Single-domain antibody variants against a Daphnia SAM domain protein

The target is a SAM domain-containing protein from Daphnia, and the binder is a nanobody; residues are numbered sequentially along each chain shown.

Target sequence: MPSITKEMNTSGDNLNPAKPKPKATRPKPVYLWTTYDVQKWFRRHCSDFYTVYSDKMIQNGICGRALLRMNDISLERLGIQNAEHREEIWRQITKLRLKADILEMKDMEIRCKLNQEYKA

Starting nanobody, the first baseline: QVQLQESGGGLVQAGGSLRLSCTTSGLTLSTSVLSWFRQAPGEEREFVGAILGGSGVTDYADSVKGRFTISRDNAKNTFYLQMNSLKTEDTAVYYCAALQRLYGTIDDKKVYWGQGTQVTVSS

A model of the two together, with the target as the first chain:
């Protein structure tokens, strides 16, 4: 009773862009994001703050790994002095982490199925 | 040893409500991502919603926003899915799941799954 399932790595960045694709396109994992990727995210999800703070993020080389580690203290050190702005940016970062964790949960479920099939 | 167990599934009419519970053991909810997924026959497992056990920040699939609510009771080691305005399209096996980060690093984490509970929405 063999079943064929795709193998995926732990980072969730193993996209198989065959044509036609399976039903889901996998986004690039946040920990692999460049400073450019972070700027795109910041513009899209923190648009009210983009023109004010994007330079501070560029100047400090904020890549995806750095973004995932931000907290209120690190945002203040970045030069974001307004506490309400920090709270909203922090909320968006927290949502981004949550979405990344959800993808990881999907990836680990798929990997667990593949391991069971290989050992059976 | 971490265990997750769903309860509260069953048959409900369209437009109705149902509350699922996920009872956990061996898990610290306040440091975990607590989530619900569902799987209809012949389909892949689909994300429904998640809550950060500590902060209470949530995320939901677009198909359930405004109708489903995740909550948790860390003292009872239980988290919930309140499902309102149910549609026949919500029929699926519902799974609770948790992602636990080990020792505060982003690389050390474990994911745990429940066994699933059937929800059937009839017209």
């Amino acid at each position: 009773m063999p079943s064929i399932t795709k193998e995926m790595n732990t980072s969730g960045d193993n996209l198989n862009p065959a044509k036609p694709k399976p039903k889901a396109t996998r986004p690039k994992p946040v920990y692999l994001w460049t400073t450019y990727d972070v700027q795109k995210w910041f513009r899209r999800h923190c648009s009210d703050f983009y023109t004010v703070y994007s330079d501070k993020m560029i100047q400090n080389g904020i890549c995806g790994r750095a973004l995932l580690r931000m907290n209120d203290i690190s945002l203040e050190r970045l030069g974001i002095q307004n506490a309400e702005h920090r709270e909203e940016i922090w909320r968006q970062i927290t949502k981004l982490r949550l979405k990344a964790d959800i993808l990881e949960m999907k990836d680990m479920e798929i990997r667990c199925k593949l391991n069971q099939e290989y050992k059976a | 040893q971490v265990q997750l167990q769903e309860s509260g599934g069953g048959l409900v009419q369209a437009g109705g409500s149902l509350r699922l519970s996920c009872t956990t053991s061996g898990l610290t909810l306040s440091t975990s991502v607590l989530s619900w997924f569902r799987q209809a026959p012949g389909e892949e497992r689909e994300f429904v919603g998640a809550i950060l056990g500590g902060s209470g920040v949530t995320d939901y699939a677009d198909s359930v926003k405004g109708r489903f609510t995740i909550s948790r009771d860390n003292a009872k080691n239980t988290f919930y899915l309140q499902m309102n305005s149910l549609k026949t399209e919500d029929t699926a096996v519902y799974y609770c799941a948790a992602l636990q980060r080990l020792y505060g690093t982003i690389d050390d984490k474990k994911v745990y799954w429940g066994q699933g509970t059937q929800v059937t929405v009839s017209s």

Every structure and every verdict below was computed, the verdicts resting on how the modelled interfaces scored, and nothing was measured in a laboratory.

1. The first variant carried two substitutions, aspartate 59 to tyrosine in CDR2 and arginine 101 to histidine in CDR3. In the baseline, Asp59 lay against the target's Leu98 and Lys99 and formed a salt bridge with that lysine, while Arg101 formed one with the target's Asp101. The pair was a poorer predicted binder, and the baseline stayed as it was. Tyr59 still covered Leu98 and Lys99 and added Ile102, and His101 kept a hydrogen bond to Asp101, but the modelled pose shifted. The loss of two salt bridges probably contributed, though the variant cannot say which substitution mattered more.

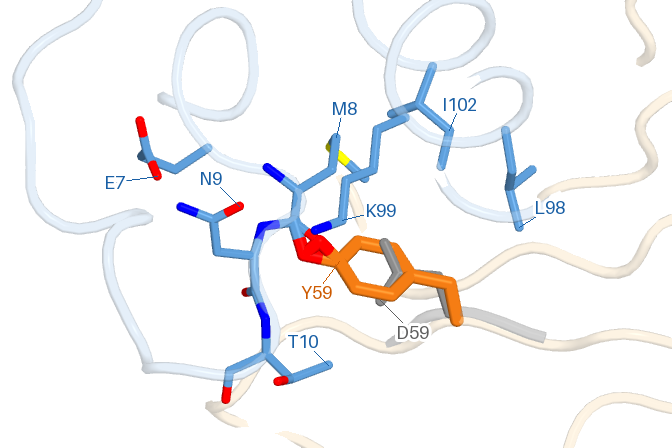
Close-up of aspartate 59 to tyrosine, with the old side chain in gray, the new one in orange and target residues including Leu98, Lys99 and Ile102 in blue; the old binder is laid onto the new pose. The close-ups each come from a single predicted structure, whose polar contacts are dashed; the text counts only contacts that most of the models share.

2. Next came leucine 52 to tyrosine in CDR2 with leucine 99 to alanine in CDR3. Leu52 had rested on the target's Leu98, and Leu99 had covered the target's Asp101 and Met105. The combination is predicted to be tolerated, with no clear change in either direction, and it was not carried forward. Tyr52 reached Thr94, Arg97 and Leu98 and gained hydrogen bonds, including one to the target's Asp101. Ala99 kept only Met105, and the pose moved. A plausible reading is that the larger polar ring at 52 offset the smaller side chain at 99, but the two effects were never separated.

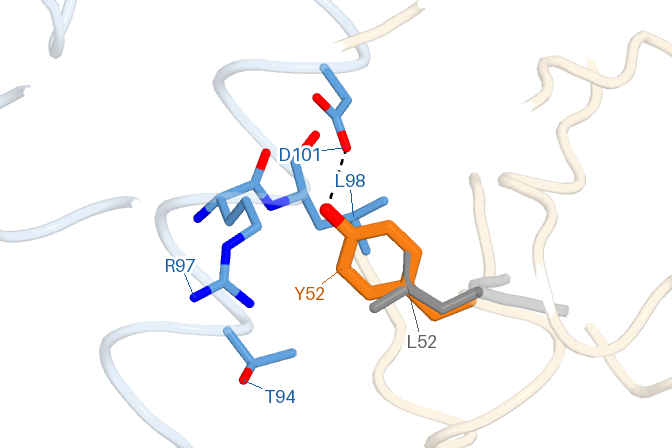
Close-up of leucine 52 to tyrosine, with the target's Thr94, Arg97, Leu98 and Asp101.

3. This variant joined leucine 52 to aspartate in CDR2 with isoleucine 106 to tyrosine in CDR3. In the baseline Leu52 sat on the target's Leu98, and Ile106 had no lasting contact with the target. A gain was predicted, and both substitutions entered the baseline. The new contacts were thin: Asp52 only grazed Thr94 and Leu98, and Tyr106 only grazed the target's Asp101. An acidic side chain may suit a target helix carrying Lys95, Arg97 and Lys99, but the contacts do not really explain the gain, and credit cannot be divided between the two.

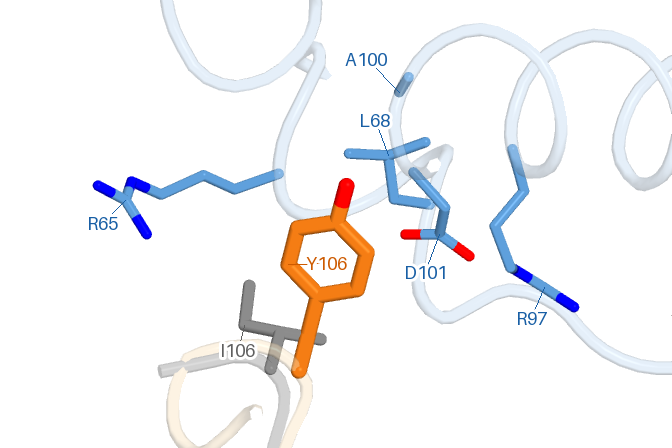
Close-up of isoleucine 106 to tyrosine, with target residues including Leu68, Arg97 and Asp101.

4. A single substitution followed, serine 55 to leucine in CDR2. Ser55 had made only slight contact with the target's Thr94. Leucine is predicted to be advantageous here, and it joined the baseline. Leu55 settled against both Trp90 and Thr94, and the neighbouring Asp52 came to rest on Thr94 as well. Because nothing else changed, the gain belongs to this position. The likely reason is that a larger, nonpolar side chain buries more surface against the tryptophan than a small polar one.

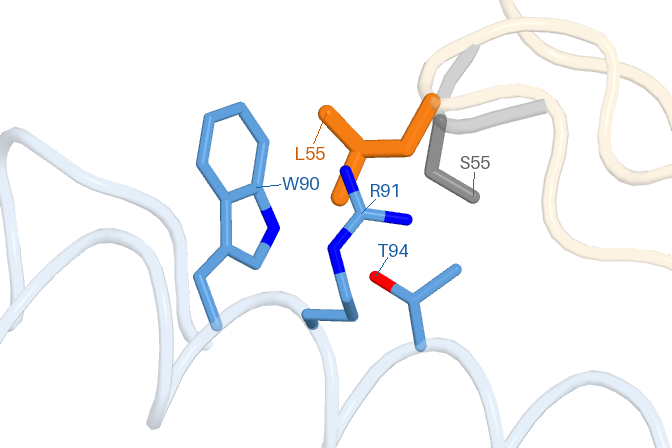
Close-up of serine 55 to leucine, with the target's Trp90, Arg91 and Thr94; the old binder is laid onto the new pose.

5. Here aspartate 52 went to tyrosine in CDR2 and alanine 98 to tyrosine in CDR3. Asp52 now lay against the target's Thr94, and Ala98 made only a light touch on Met105. The variant is predicted to be damaging, by a wide margin, so the baseline was kept. Tyr52 covered Thr94 and Arg97, Tyr98 gained nothing over alanine, and framework Arg45 lost its contact with the target's Glu109. The contacts at the two sites do not account for so large a drop; crowding from the much bulkier residue at 98 is one possibility.

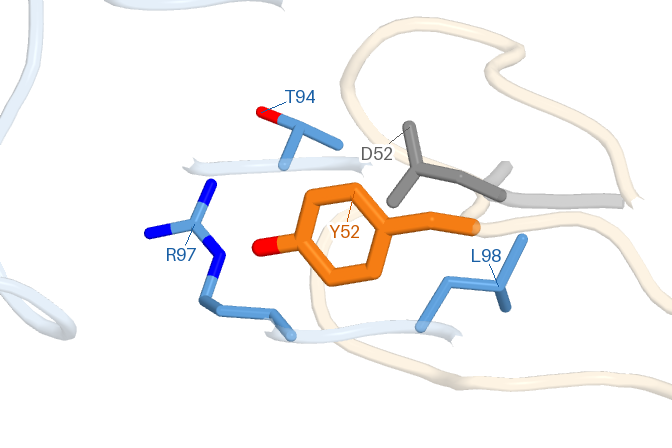
Close-up of aspartate 52 to tyrosine, with the target's Thr94, Arg97 and Leu98.

6. Valine 57 to isoleucine in CDR2 was paired with arginine 101 to tyrosine in CDR3. Val57 had packed against the target's Thr94 and Lys95. Arg101 had kept its salt bridge with the target's Asp101 while lying close to Arg97, a like charge. Predicted binding was about level with the baseline, which did not change. Ile57 kept the old contacts and added Arg91, while Tyr101 contacted Asp101 and formed a hydrogen bond to it. Replacing the salt bridge while moving away from the like charge may have roughly balanced out.

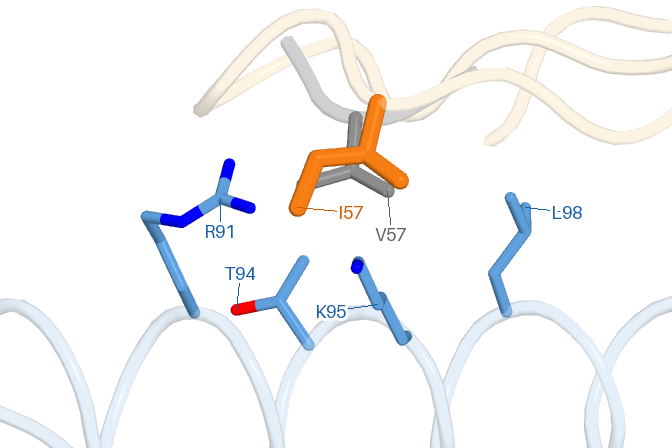
Close-up of valine 57 to isoleucine, with the target's Arg91, Thr94, Lys95 and Leu98.

7. Two CDR2 positions changed together: alanine 50 to tryptophan and valine 57 to aspartate. Ala50 was a small residue against the target's Ile102, and Val57 lay on Thr94 and Lys95. A large predicted loss followed, and the baseline stood. The model settled on no trustworthy arrangement of the complex, so the new side chains' contacts cannot be read. Tryptophan is far larger than the alanine it replaced and may not have fitted, but the part played by Asp57 remains unknown.

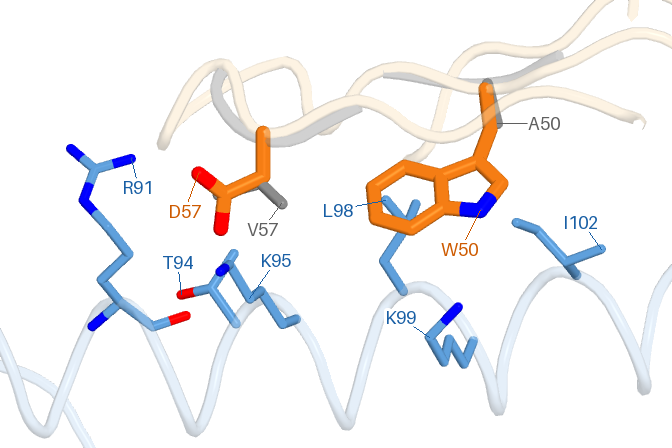
Close-up of valine 57 to aspartate and alanine 50 to tryptophan, with target residues including Thr94, Lys95 and Ile102; the variant is laid onto the earlier design's pose.

8. Aspartate 59 to leucine in CDR2 was combined with leucine 99 to methionine in CDR3. Asp59 held a salt bridge with the target's Lys99 and touched Ile102; Leu99 covered the target's Asp101, Glu104 and Met105. The variant is expected neither to help nor to hurt, and it was set aside. Leu59 lay across Leu98, Lys99 and Ile102, and Met99 kept all three of leucine's contacts. Nonpolar contact at 59 may have made up for the lost charge pairing, while methionine is close to leucine in size and character.

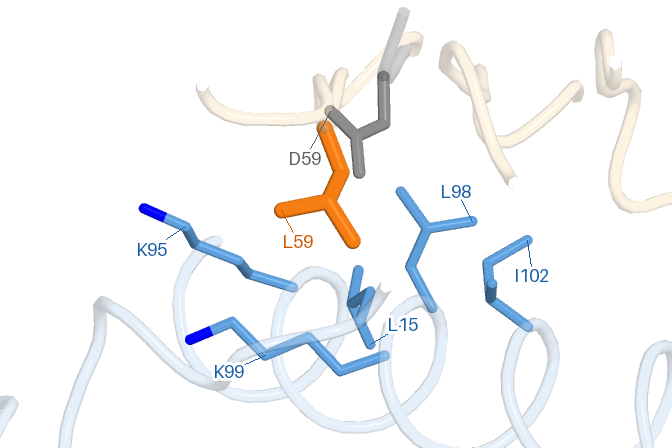
Close-up of aspartate 59 to leucine, with target residues including Leu98, Lys99 and Ile102.

9. Valine 33 to tyrosine in CDR1 came with aspartate 107 to glutamate in CDR3. Val33 had packed on the target's Leu98 and Asp101, and Asp107 had formed a salt bridge with the target's Arg65. This was expected to be a much weaker binder, and the baseline was retained. Once again the predicted complex was too uncertain for contacts to be assigned. Since glutamate keeps the negative charge, the bulkier tyrosine is the more suspect of the two, though no variant tested it alone.

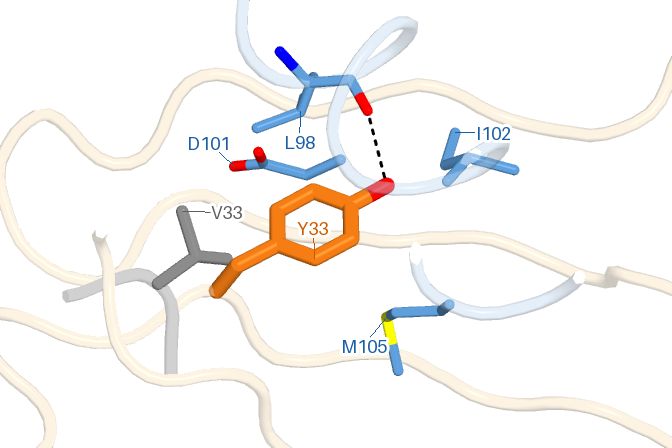
Close-up of valine 33 to tyrosine, with the target's Leu98, Asp101, Ile102 and Met105.

10. Leucine 55 to threonine in CDR2 was joined by arginine 101 to glutamine in CDR3. Leu55 had been resting on the target's Trp90 and Thr94, and Arg101 was paired with the target's Asp101. The result was a predicted loss, and neither substitution was kept. Thr55 and Gln101 both ended without a lasting target contact, and Asp52 and Lys109 each lost one too. Threonine is smaller and more polar than leucine, which fits the loss of cover over Trp90; glutamine, being uncharged, could not replace the salt bridge.

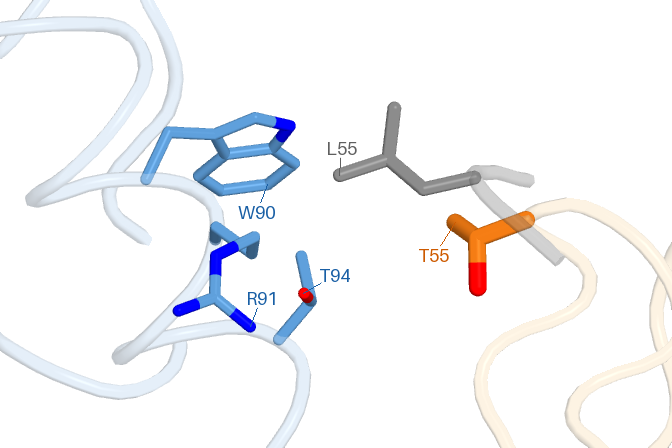
Close-up of leucine 55 to threonine, with the target's Trp90, Arg91 and Thr94.

11. Valine 57 to isoleucine was then made alone. As before, Val57 packed against the target's Thr94 and Lys95. The substitution is predicted to be tolerated, with no real change in binding, and valine stayed in the baseline. Ile57 again added contact with Arg91. One extra carbon on an already nonpolar side chain is a small difference, which probably explains why so little changed.

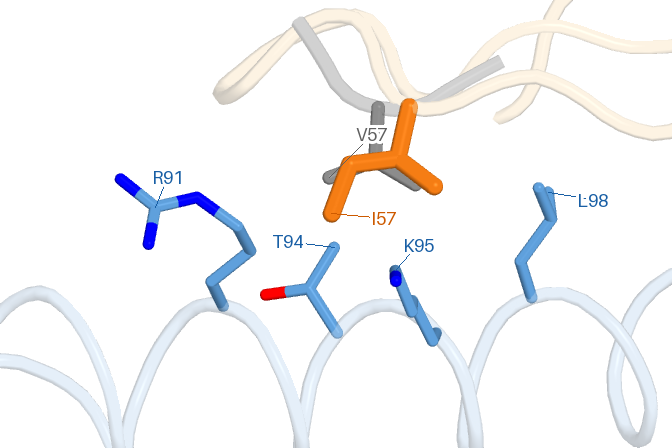
Close-up of valine 57 to isoleucine as a single substitution, with the target's Arg91, Thr94, Lys95 and Leu98.

12. The next pair was aspartate 52 to glutamate in CDR2 and glycine 104 to alanine in CDR3. Asp52 rested on the target's Thr94, and Gly104 only brushed Arg69. The variant scored on a par with the baseline, which was left alone. Glu52 kept the Thr94 contact, while Ala104 had no steady one. Glutamate carries the same charge as aspartate, so a similar result is unsurprising.

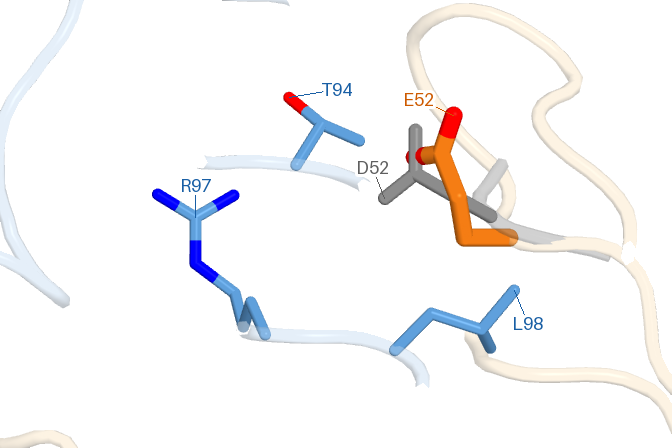
Close-up of aspartate 52 to glutamate, with the target's Thr94, Arg97 and Leu98.

13. Two CDR3 substitutions came together, leucine 99 to valine and arginine 101 to asparagine. Leu99 spanned the target's Asp101, Glu104 and Met105, and Arg101 held its salt bridge with Asp101. The pair is expected to hurt binding, and the baseline remained. Val99 kept only Met105, and Asn101 made just faint contact with Arg97 and Asp101. A shorter nonpolar side chain and a lost charge could each have contributed.

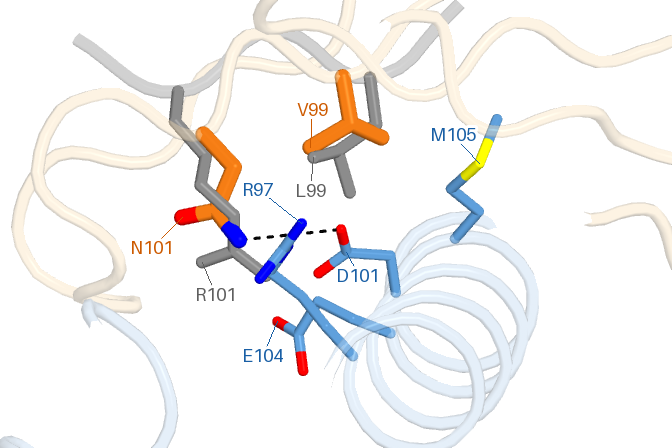
Close-up of leucine 99 to valine and arginine 101 to asparagine, with the target's Arg97, Asp101, Glu104 and Met105.

14. This variant combined glycine 54 to leucine in CDR2 with valine 111 to leucine in CDR3. Gly54 had no steady target contact, and Val111 packed on the target's Met105 and Met108. It was a better predicted binder, and both substitutions were carried forward. Leu54 now covered Trp90, next to Leu55, while Leu111 kept both methionines. More nonpolar surface at this greasy part of the target is a reasonable explanation, but the two leucines were not tested apart.

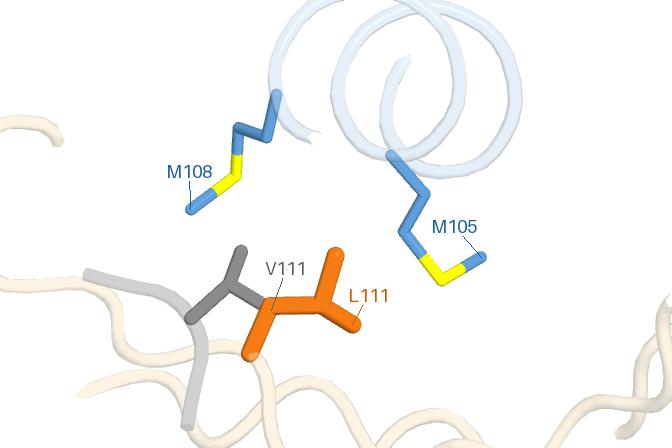
Close-up of valine 111 to leucine, with the target's Met105 and Met108.

15. The last variant changed glutamine 100 to histidine and arginine 101 to tyrosine, both in CDR3. Gln100 had no steady target contact, and Arg101 was still paired with the target's Asp101. No meaningful change was predicted, so the baseline stood. His100 also found no lasting contact, and Tyr101 formed a hydrogen bond to Asp101. That polar link may have been enough to stand in for the salt bridge.

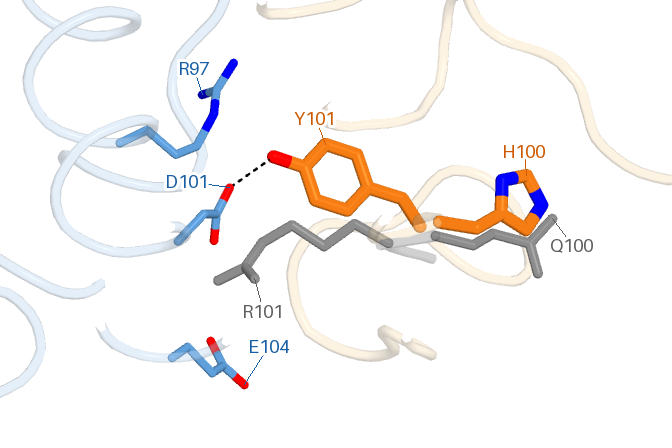
Close-up of arginine 101 to tyrosine and glutamine 100 to histidine, with the target's Arg97, Asp101 and Glu104.

The best design overall was therefore the baseline set by variant 14, with Asp52, Leu54, Leu55, Tyr106 and Leu111. It is predicted to be a far stronger binder than the starting nanobody.

Final sequence: QVQLQESGGGLVQAGGSLRLSCTTSGLTLSTSVLSWFRQAPGEEREFVGAIDGLLGVTDYADSVKGRFTISRDNAKNTFYLQMNSLKTEDTAVYYCAALQRLYGTYDDKKLYWGQGTQVTVSS

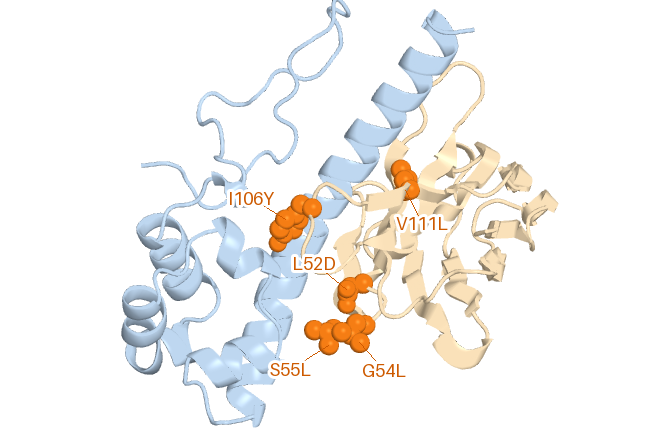
The whole final complex, with the target in pale blue, the binder in pale orange and the side chains that differ from the start as orange spheres.

For this target, the predictions favor a nonpolar binder surface edged with a few well-placed charges. The clearest lesson is at 55, where leucine against the target's Trp90 and Thr94 helped on its own. Leucines at 54 and 111 extend the nonpolar surface over Trp90 and the target's methionines, though they were credited only as a pair. Position 99 favors leucine or the similar methionine, while valine appeared only in a losing pair. At 57, valine and isoleucine serve equally well.

Among the polar positions, 52 favors an acidic residue in the later baselines: glutamate matched aspartate, whereas tyrosine came with a large loss, shared with the change at 98. At 101, arginine or tyrosine can engage the target's Asp101; histidine, glutamine and asparagine appeared only in losing pairs. Aspartate 59 pairs with the target's Lys99, yet leucine was tolerated there alongside methionine 99. The predictions advise caution with bulky aromatic residues at 33, 50 and 98, each of which appeared in a heavily losing pair, although none was tested alone.